Researcher: A methionine stands out in this site, touched by both binder helices. It belongs to Cmr5 from Eikenella, a protein associated with type III-B CRISPR systems.

The target sequence is: MNQKEDMYRKTYSLEANTILGMAASVAGAAIHHYRLNPKSEDSRLMAITIPLVRKNIAPIVEDAYYVAKKGDEGQDIFLDAVFRTVMLLDTACKEAAALGLAEETPNPTIQ

The starting minibinder is: LIFFFDDDDDDEKIKDLAKIFMRRMEKEIDKYDDKDNEKEKKQIKFLVYHGLEKRLRKFRKLR

Predicted starting complex, target first:
């Protein structure tokens, strides 16, 4: 067994999934605000948070690319959680932009 | 959310991670502020905290 792989797996167990869940909860709350009160100040302020949340989880997303390149079996659940969280954040950004609540997010590759 | 244990025994770890997440969010919100709007930053922090409420409800049932 590769000791480095064990270390990476441990790092992404509870901590990473918990942080991803928190990011997803904030993104979901933002979308909820947009859909209930799209012209509210709270919706505008939530739209500001989404790029900051994306920045908060960026290390986890970067490590997911590394994990995916290694092709380690048993990481599919983690990679799927990363993908879903990123997609939810992207949805929150796109809905905010469509409502004029924030500047559209630059191309994701800028991150 | 997906496959991690949502077990009551993990409540203390989840509270610690939530504090770390919030501190990082507050740091980014403070950096975002080049406009001297402390009221707005405070409201943004409040909205982030409430956005976490579903994740945090287990440890907060007693508060």
């Amino acid at each position: 067994m590769n000791q480095k792989e064990d270390m990476y797996r441990k790092t992404y167990s509870l901590e990473a999934n918990t942080i991803l869940g928190m990011a997803a909860s904030v993104a979901g709350a933002a979308i909820h605000h947009y859909r209930l009160n799209p012209k509210s100040e709270d919706s505008r302020l939530m739209a500001i948070t989404i790029p900051l949340v994306r920045k908060n989880i960026a290390p986890i997303v970067e490590d997911a690319y590394y994990v995916a390149k290694k092709g380690d079996e048993g990481q599919d659940i983690f990679l799927d959680a990363v993908f879903r969280t990123v997609m939810l954040l992207d949805t929150a950004c796109k809905e905010a932009a469509a409502l004029g609540l924030a500047e559209e997010t630059p191309n994701p590759t800028i991150q | 959310l997906i496959f991690f244990f949502d077990d009551d025994d993990d409540d203390e770890k989840i509270k610690d991670l939530a504090k770390i997440f919030m501190r990082r969010m507050e740091k980014e919100i403070d950096k975002y502020d080049d406009k001297d709007n402390e009221k707005e930053k405070k409201q943004i922090k409040f909205l982030v905290y409430h956005g976490l409420e579903k994740r945090l409800r287990k440890f907060r049932k007693l508060r």

Modeller: That is target Met22. All structures and binding effects here are a model's predictions, plausible perhaps, but unmeasured.

Researcher: What happens to the binder with p.Glu28Leu/p.Tyr32Phe/p.Ile44Trp?

Modeller: Glu28 forms a salt bridge with target Lys55, Tyr32 touches target Ile48, and Ile44 meets target Leu45 and Ile48. The mutant ranks far worse than the start and has no reliable pose. Losing the charge pair or crowding in tryptophan could be responsible.

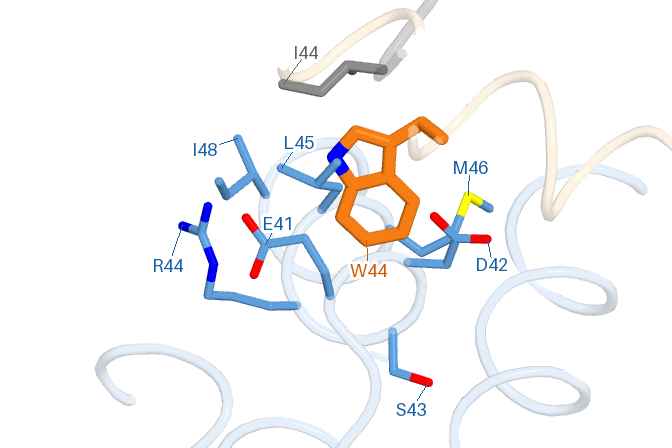
Overlaid on the starting pose, p.Ile44Trp appears near target Leu45 and Ile48, with the old side chain gray, the new orange and target residues blue. Throughout, dashed lines are the polar contacts of just the one model drawn; only those that persist from model to model count as bonds in the text.

Researcher: And p.Phe4His/p.Leu47Trp?

Modeller: Phe4 has no lasting contact, while Leu47 rests against target Asp42, Leu45 and Met46. Predicted binding is greatly reduced. The binder's placement is uncertain, but tryptophan may fit leucine's space poorly.

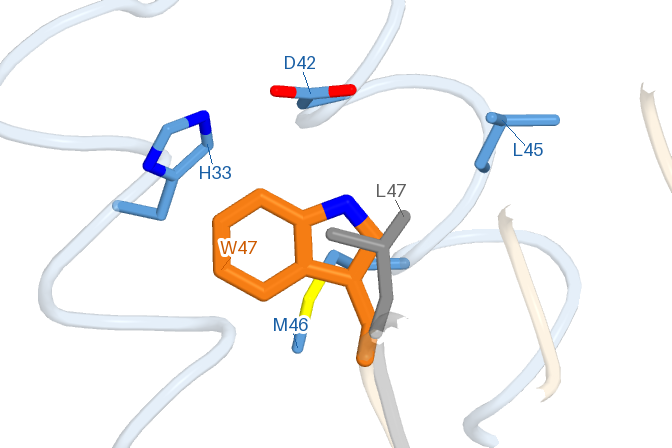
Here p.Leu47Trp is drawn with target Asp42, Leu45 and Met46.

Researcher: What about p.Asp10Gln/p.Arg24Gln/p.Val48Ala?

Modeller: Asp10 makes no regular contact, Arg24 hydrogen-bonds to target Asn56, and Val48 touches target Thr49. This mutant ranks far worse, without a dependable pose. Shorter side chains at 24 and 48 might fall short of their partners.

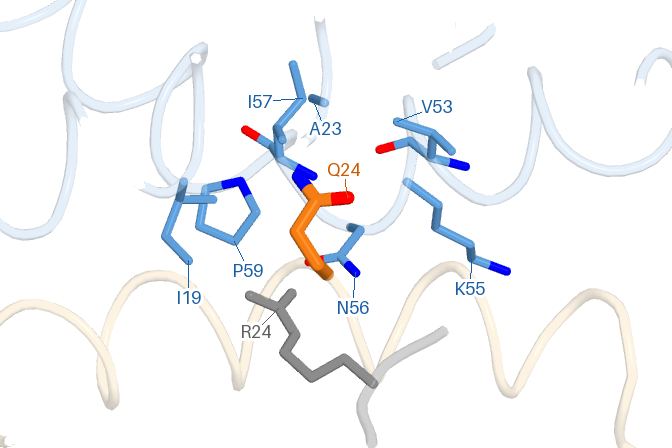
The overlay on the starting pose shows p.Arg24Gln near target Lys55 and Asn56.

Researcher: How does p.Leu17Tyr/p.Phe21Ile/p.Arg24His fare?

Modeller: Leu17 touches target Glu15 and Thr18. Phe21 lies among target Ile19, Met22, Ala23, Val26 and Asn56, the last also Arg24's partner. The change is predicted to weaken binding sharply. No clear pose emerges; isoleucine may be unable to cover the ring's broad patch.

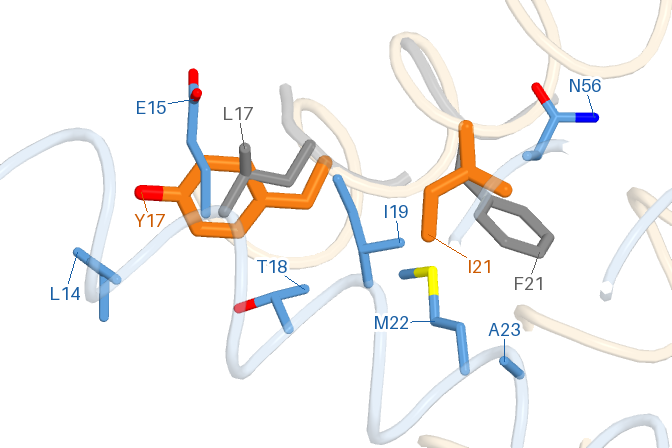
Both p.Phe21Ile and p.Leu17Tyr appear with target Glu15, Thr18, Met22 and Asn56.

Researcher: What does p.Arg24Gln/p.Glu40Ile do?

Modeller: Besides Arg24's bonds to target Asn56, it involves Glu40, which pairs with target Arg44, touches target Leu45 and sits near the like-charged target Glu41. It underperforms in silico, with an uncertain pose. Lost polar contacts may outweigh any relief from repulsion.

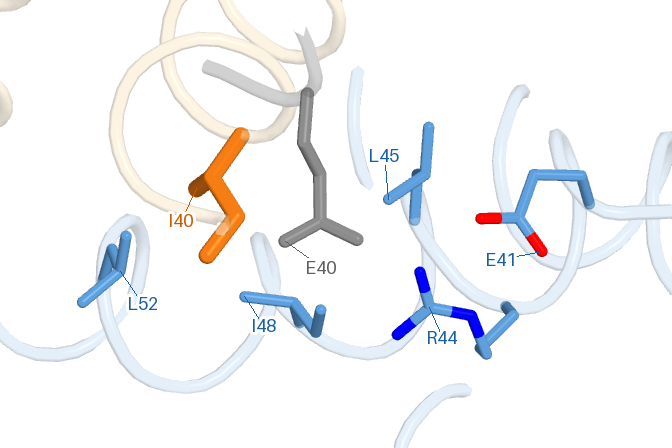
Superimposed on the starting pose, p.Glu40Ile is shown with target Glu41, Arg44 and Leu45.

Researcher: And p.Phe3Asn/p.Glu40Ile?

Modeller: Phe3, in a loop, has no stable contact, and Glu40 has its salt bridge to target Arg44. The pair ranks worse and cannot be placed reliably. Isoleucine may be ill suited to this charged edge, though Asn3 could contribute.

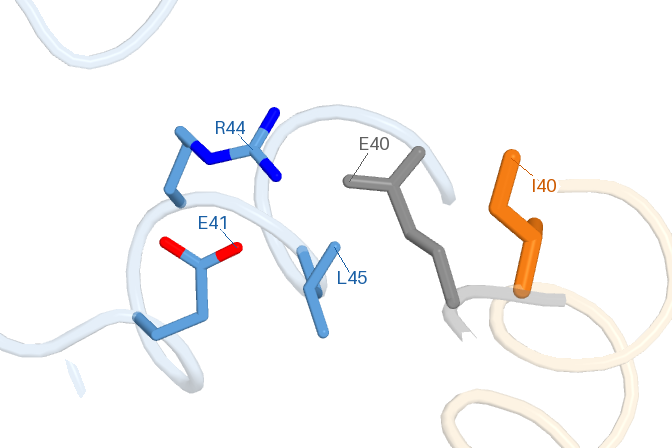
Target Glu41, Arg44 and Leu45 accompany p.Glu40Ile, overlaid on the starting pose.

Researcher: What of p.Ile29Val/p.Leu47Phe?

Modeller: Ile29 touches target Leu52, and Leu47 meets target Asp42, Leu45 and Met46. The replacements are expected to reduce affinity. With no trustworthy pose, I can only suspect that trimming one side chain or enlarging the other spoils the fit.

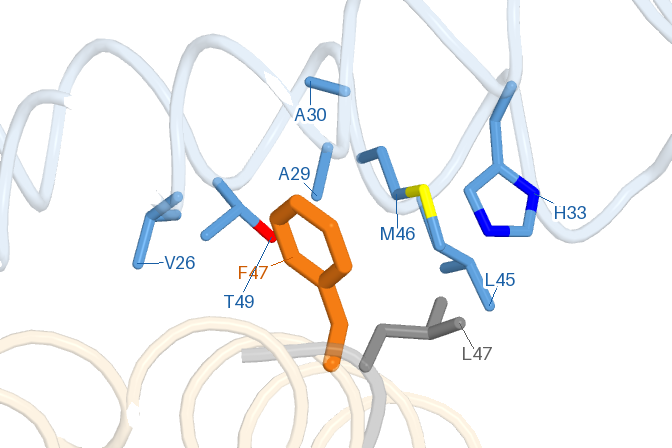
This view shows p.Leu47Phe with target Val26, Leu45, Met46 and Thr49.

Researcher: What comes of p.Gly51Gln/p.Leu52Val?

Modeller: Gly51 only grazes target Ser25, Val26 and Ala29, while binder Leu52 contacts target Met22 and Val26. Predicted binding is improved, making this the running best. Gln51 packs against the residues glycine grazed and hydrogen-bonds to target Ser25; Val52 retains target Met22. Glutamine probably fills empty space, perhaps helped by its smaller neighbour.

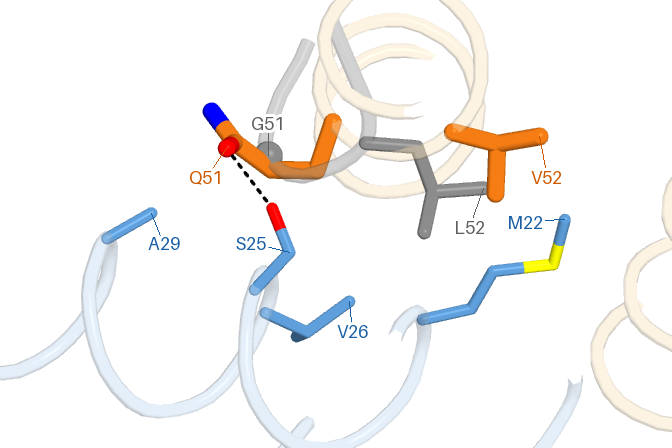
Target Met22, Ser25, Val26 and Ala29 are drawn with p.Gly51Gln and p.Leu52Val.

Researcher: On that background, what about p.Ala18Leu/p.Gln51Phe?

Modeller: Ala18 touches target Met22, and Gln51 bonds to target Ser25. The mutant ranks worse than the running best. Leu18 still meets target Met22, but Phe51 shifts toward target His33 and Met46. Its ring cannot replace the hydrogen bond, which may explain the loss.

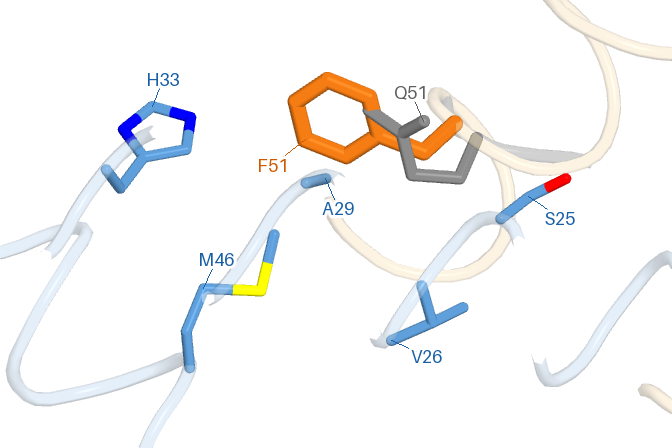
The close-up shows p.Gln51Phe with target Ser25, Ala29, His33 and Met46.

Researcher: And p.Ile44Met/p.Arg55His?

Modeller: Ile44 lies against target Leu45, Ile48 and Thr49, and Arg55 against target Gly21 and Met22. This outperforms the running best in silico and is carried forward. Both new residues keep the same partners, so the contacts offer little explanation. Flexible methionine might settle more comfortably into this largely nonpolar patch.

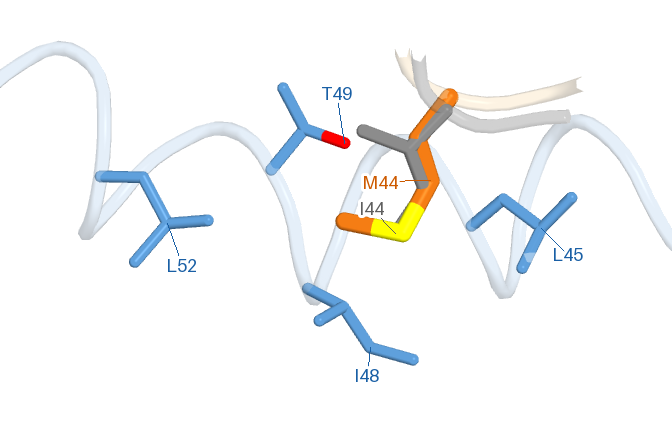
Here p.Ile44Met appears beside target Leu45, Ile48 and Thr49.

Researcher: How about p.Arg24Trp/p.Glu40Ile?

Modeller: Arg24 now simply rests on target Asn56, and Glu40 still pairs with target Arg44. Predicted binding is much reduced, and the pose is unresolved. Exchanging flexible, charged residues for hydrophobic ones may suit these polar surroundings poorly.

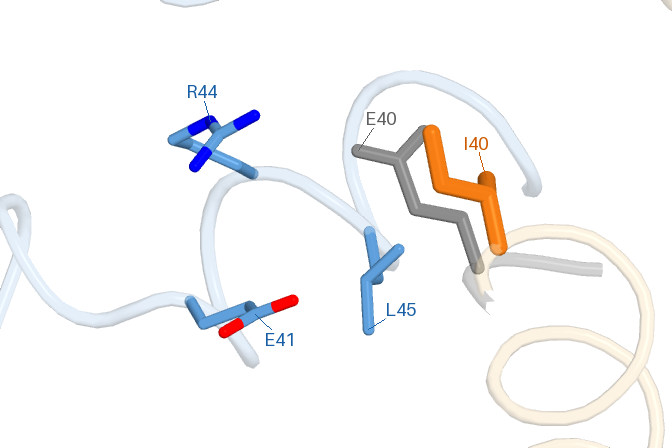
The replacement p.Glu40Ile is pictured with target Glu41, Arg44 and Leu45.

Researcher: What happens with p.Arg24Tyr/p.Ile29Val/p.Val48Met?

Modeller: Arg24 contacts target Asn56, Ile29 brushes target Leu52, and Val48 lightly touches target Val26 and Thr49. It ranks far worse, with no convincing pose. Every mutant changing Arg24 has lost ground, suggesting arginine matters, though it never changes alone.

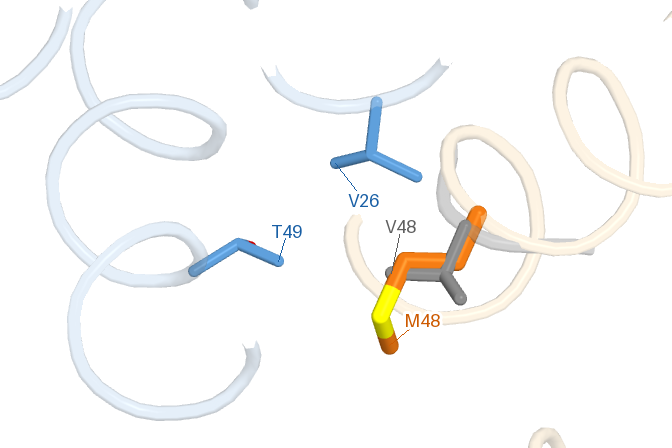
Target Val26 and Thr49 are shown with p.Val48Met.

Researcher: And p.Leu47His/p.Phe59Tyr?

Modeller: Leu47 now touches target Asp42 and Met46, while Phe59 has no regular partner. The pair is predicted to weaken binding. His47 keeps those contacts and Tyr59 gains none, leaving the cause unclear. A polar ring may suit the methionine less than leucine does.

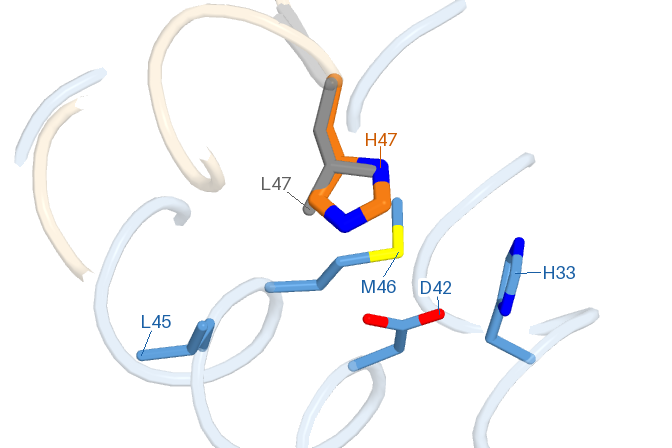
This close-up places p.Leu47His among target Asp42, Leu45 and Met46.

Researcher: What about p.Ile2Val/p.Phe21Tyr/p.Leu47Phe?

Modeller: Ile2 has a backbone hydrogen bond with target Thr11. Phe21 touches target Ile19, Met22, Ala23 and Asn56, with a backbone hydrogen bond to the last, and Leu47 meets target Asp42 and Met46. The mutant underperforms badly in silico. Both hydrogen bonds disappear, Tyr21 loses target Ala23, and Phe47 swings toward target Val26 and Ala30. The added hydroxyl and the new ring may each disturb the fit.

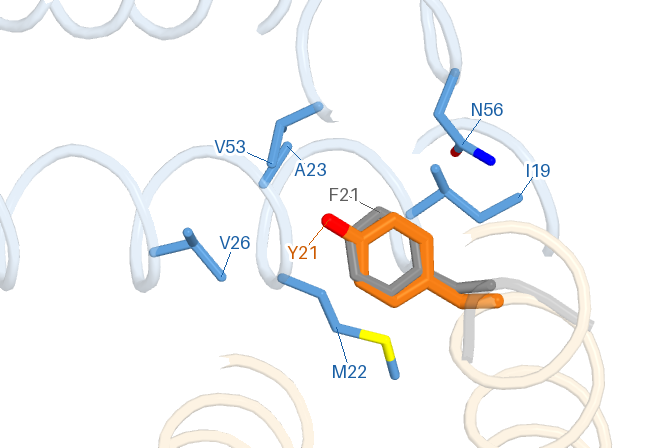
Here p.Phe21Tyr is drawn with target Ile19, Met22, Ala23 and Asn56.

Researcher: How does p.Asp36Tyr/p.Gln43Lys/p.Phe59Glu fare?

Modeller: Asp36 and Phe59 lack lasting contacts; Gln43 hydrogen-bonds to target Asp42 and touches target Leu45. The combination is expected to enhance affinity and becomes the running best. Tyr36 reaches from the loop to target Ile48, Lys43 forms a salt bridge with target Asp42, and Glu59 stays free. Extra nonpolar coverage and complementary charge could both help.

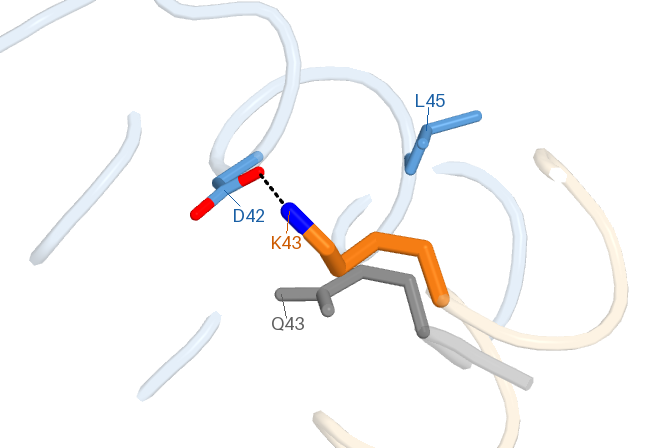
Target Asp42 and Leu45 appear with p.Gln43Lys.

Researcher: And p.Leu17Asp/p.Gln51Asn?

Modeller: Leu17 touches target Glu15 and Thr18. Gln51 bonds to target Ser25 and contacts target Val26, Ala29 and Met46. This ranks worse. Asp17 loses target Glu15, possibly through repulsion. Asn51 has a backbone hydrogen bond with target Ser25 but no longer reaches target Met46, so length may matter.

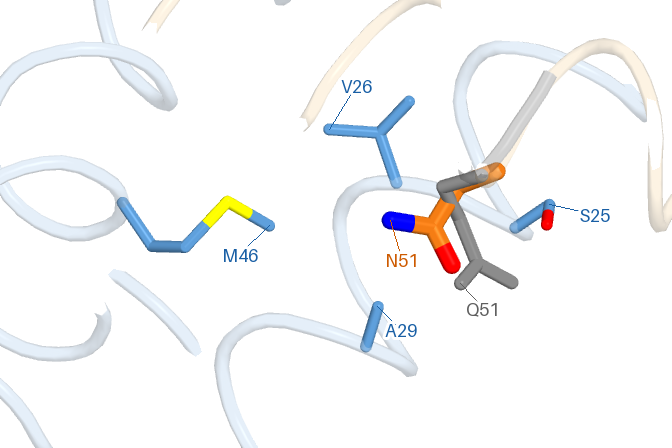
The view shows p.Gln51Asn with target Ser25, Val26, Ala29 and Met46.

Researcher: Which design is best overall?

Modeller: The one carrying p.Asp36Tyr/p.Gln43Lys/p.Ile44Met/p.Gly51Gln/p.Leu52Val/p.Arg55His/p.Phe59Glu. It ranks far better than the start, and its interface is predicted with confidence.

Its sequence is: LIFFFDDDDDDEKIKDLAKIFMRRMEKEIDKYDDKYNEKEKKKMKFLVYHQVEKHLRKERKLR

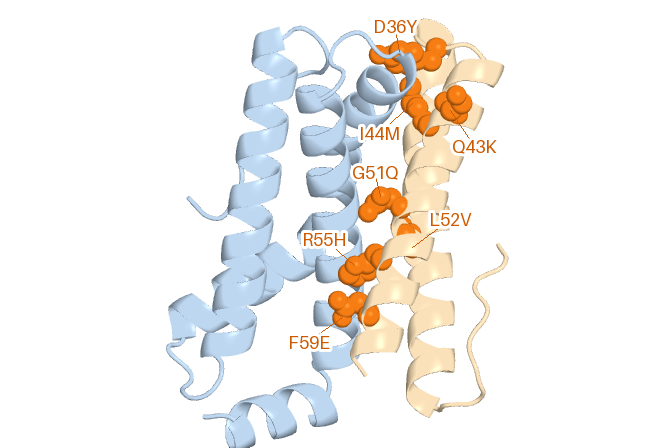
The whole complex shows the target in pale blue, the binder in pale orange and side chains differing from the start as orange spheres.

Researcher: What does this target want from a binder?

Modeller: Since replacements come in groups, individual preferences are inferences. The predictions favor nonpolar cover over two areas: binder Phe21 and Val52, joined by His55, around target Met22, and binder Met25, Tyr32, Tyr36 and Met44 along the target helix bearing Leu45, Ile48 and Leu52. Leucine suits binder positions 17 and 47.

They also favor matched polar partners: binder Gln51 for target Ser25, binder Arg24 beside target Asn56, and salt bridges from binder Glu28 and Lys43 to target Lys55 and Asp42. Binder Glu40 seems worth keeping, although its salt bridge is absent from the final model. In the combinations tried, the predictions disfavor rings at binder positions 24, 47 and 51, isoleucine at 40, aspartate at 17, a shorter amide at 51, and exchanging Phe21 for isoleucine or tyrosine.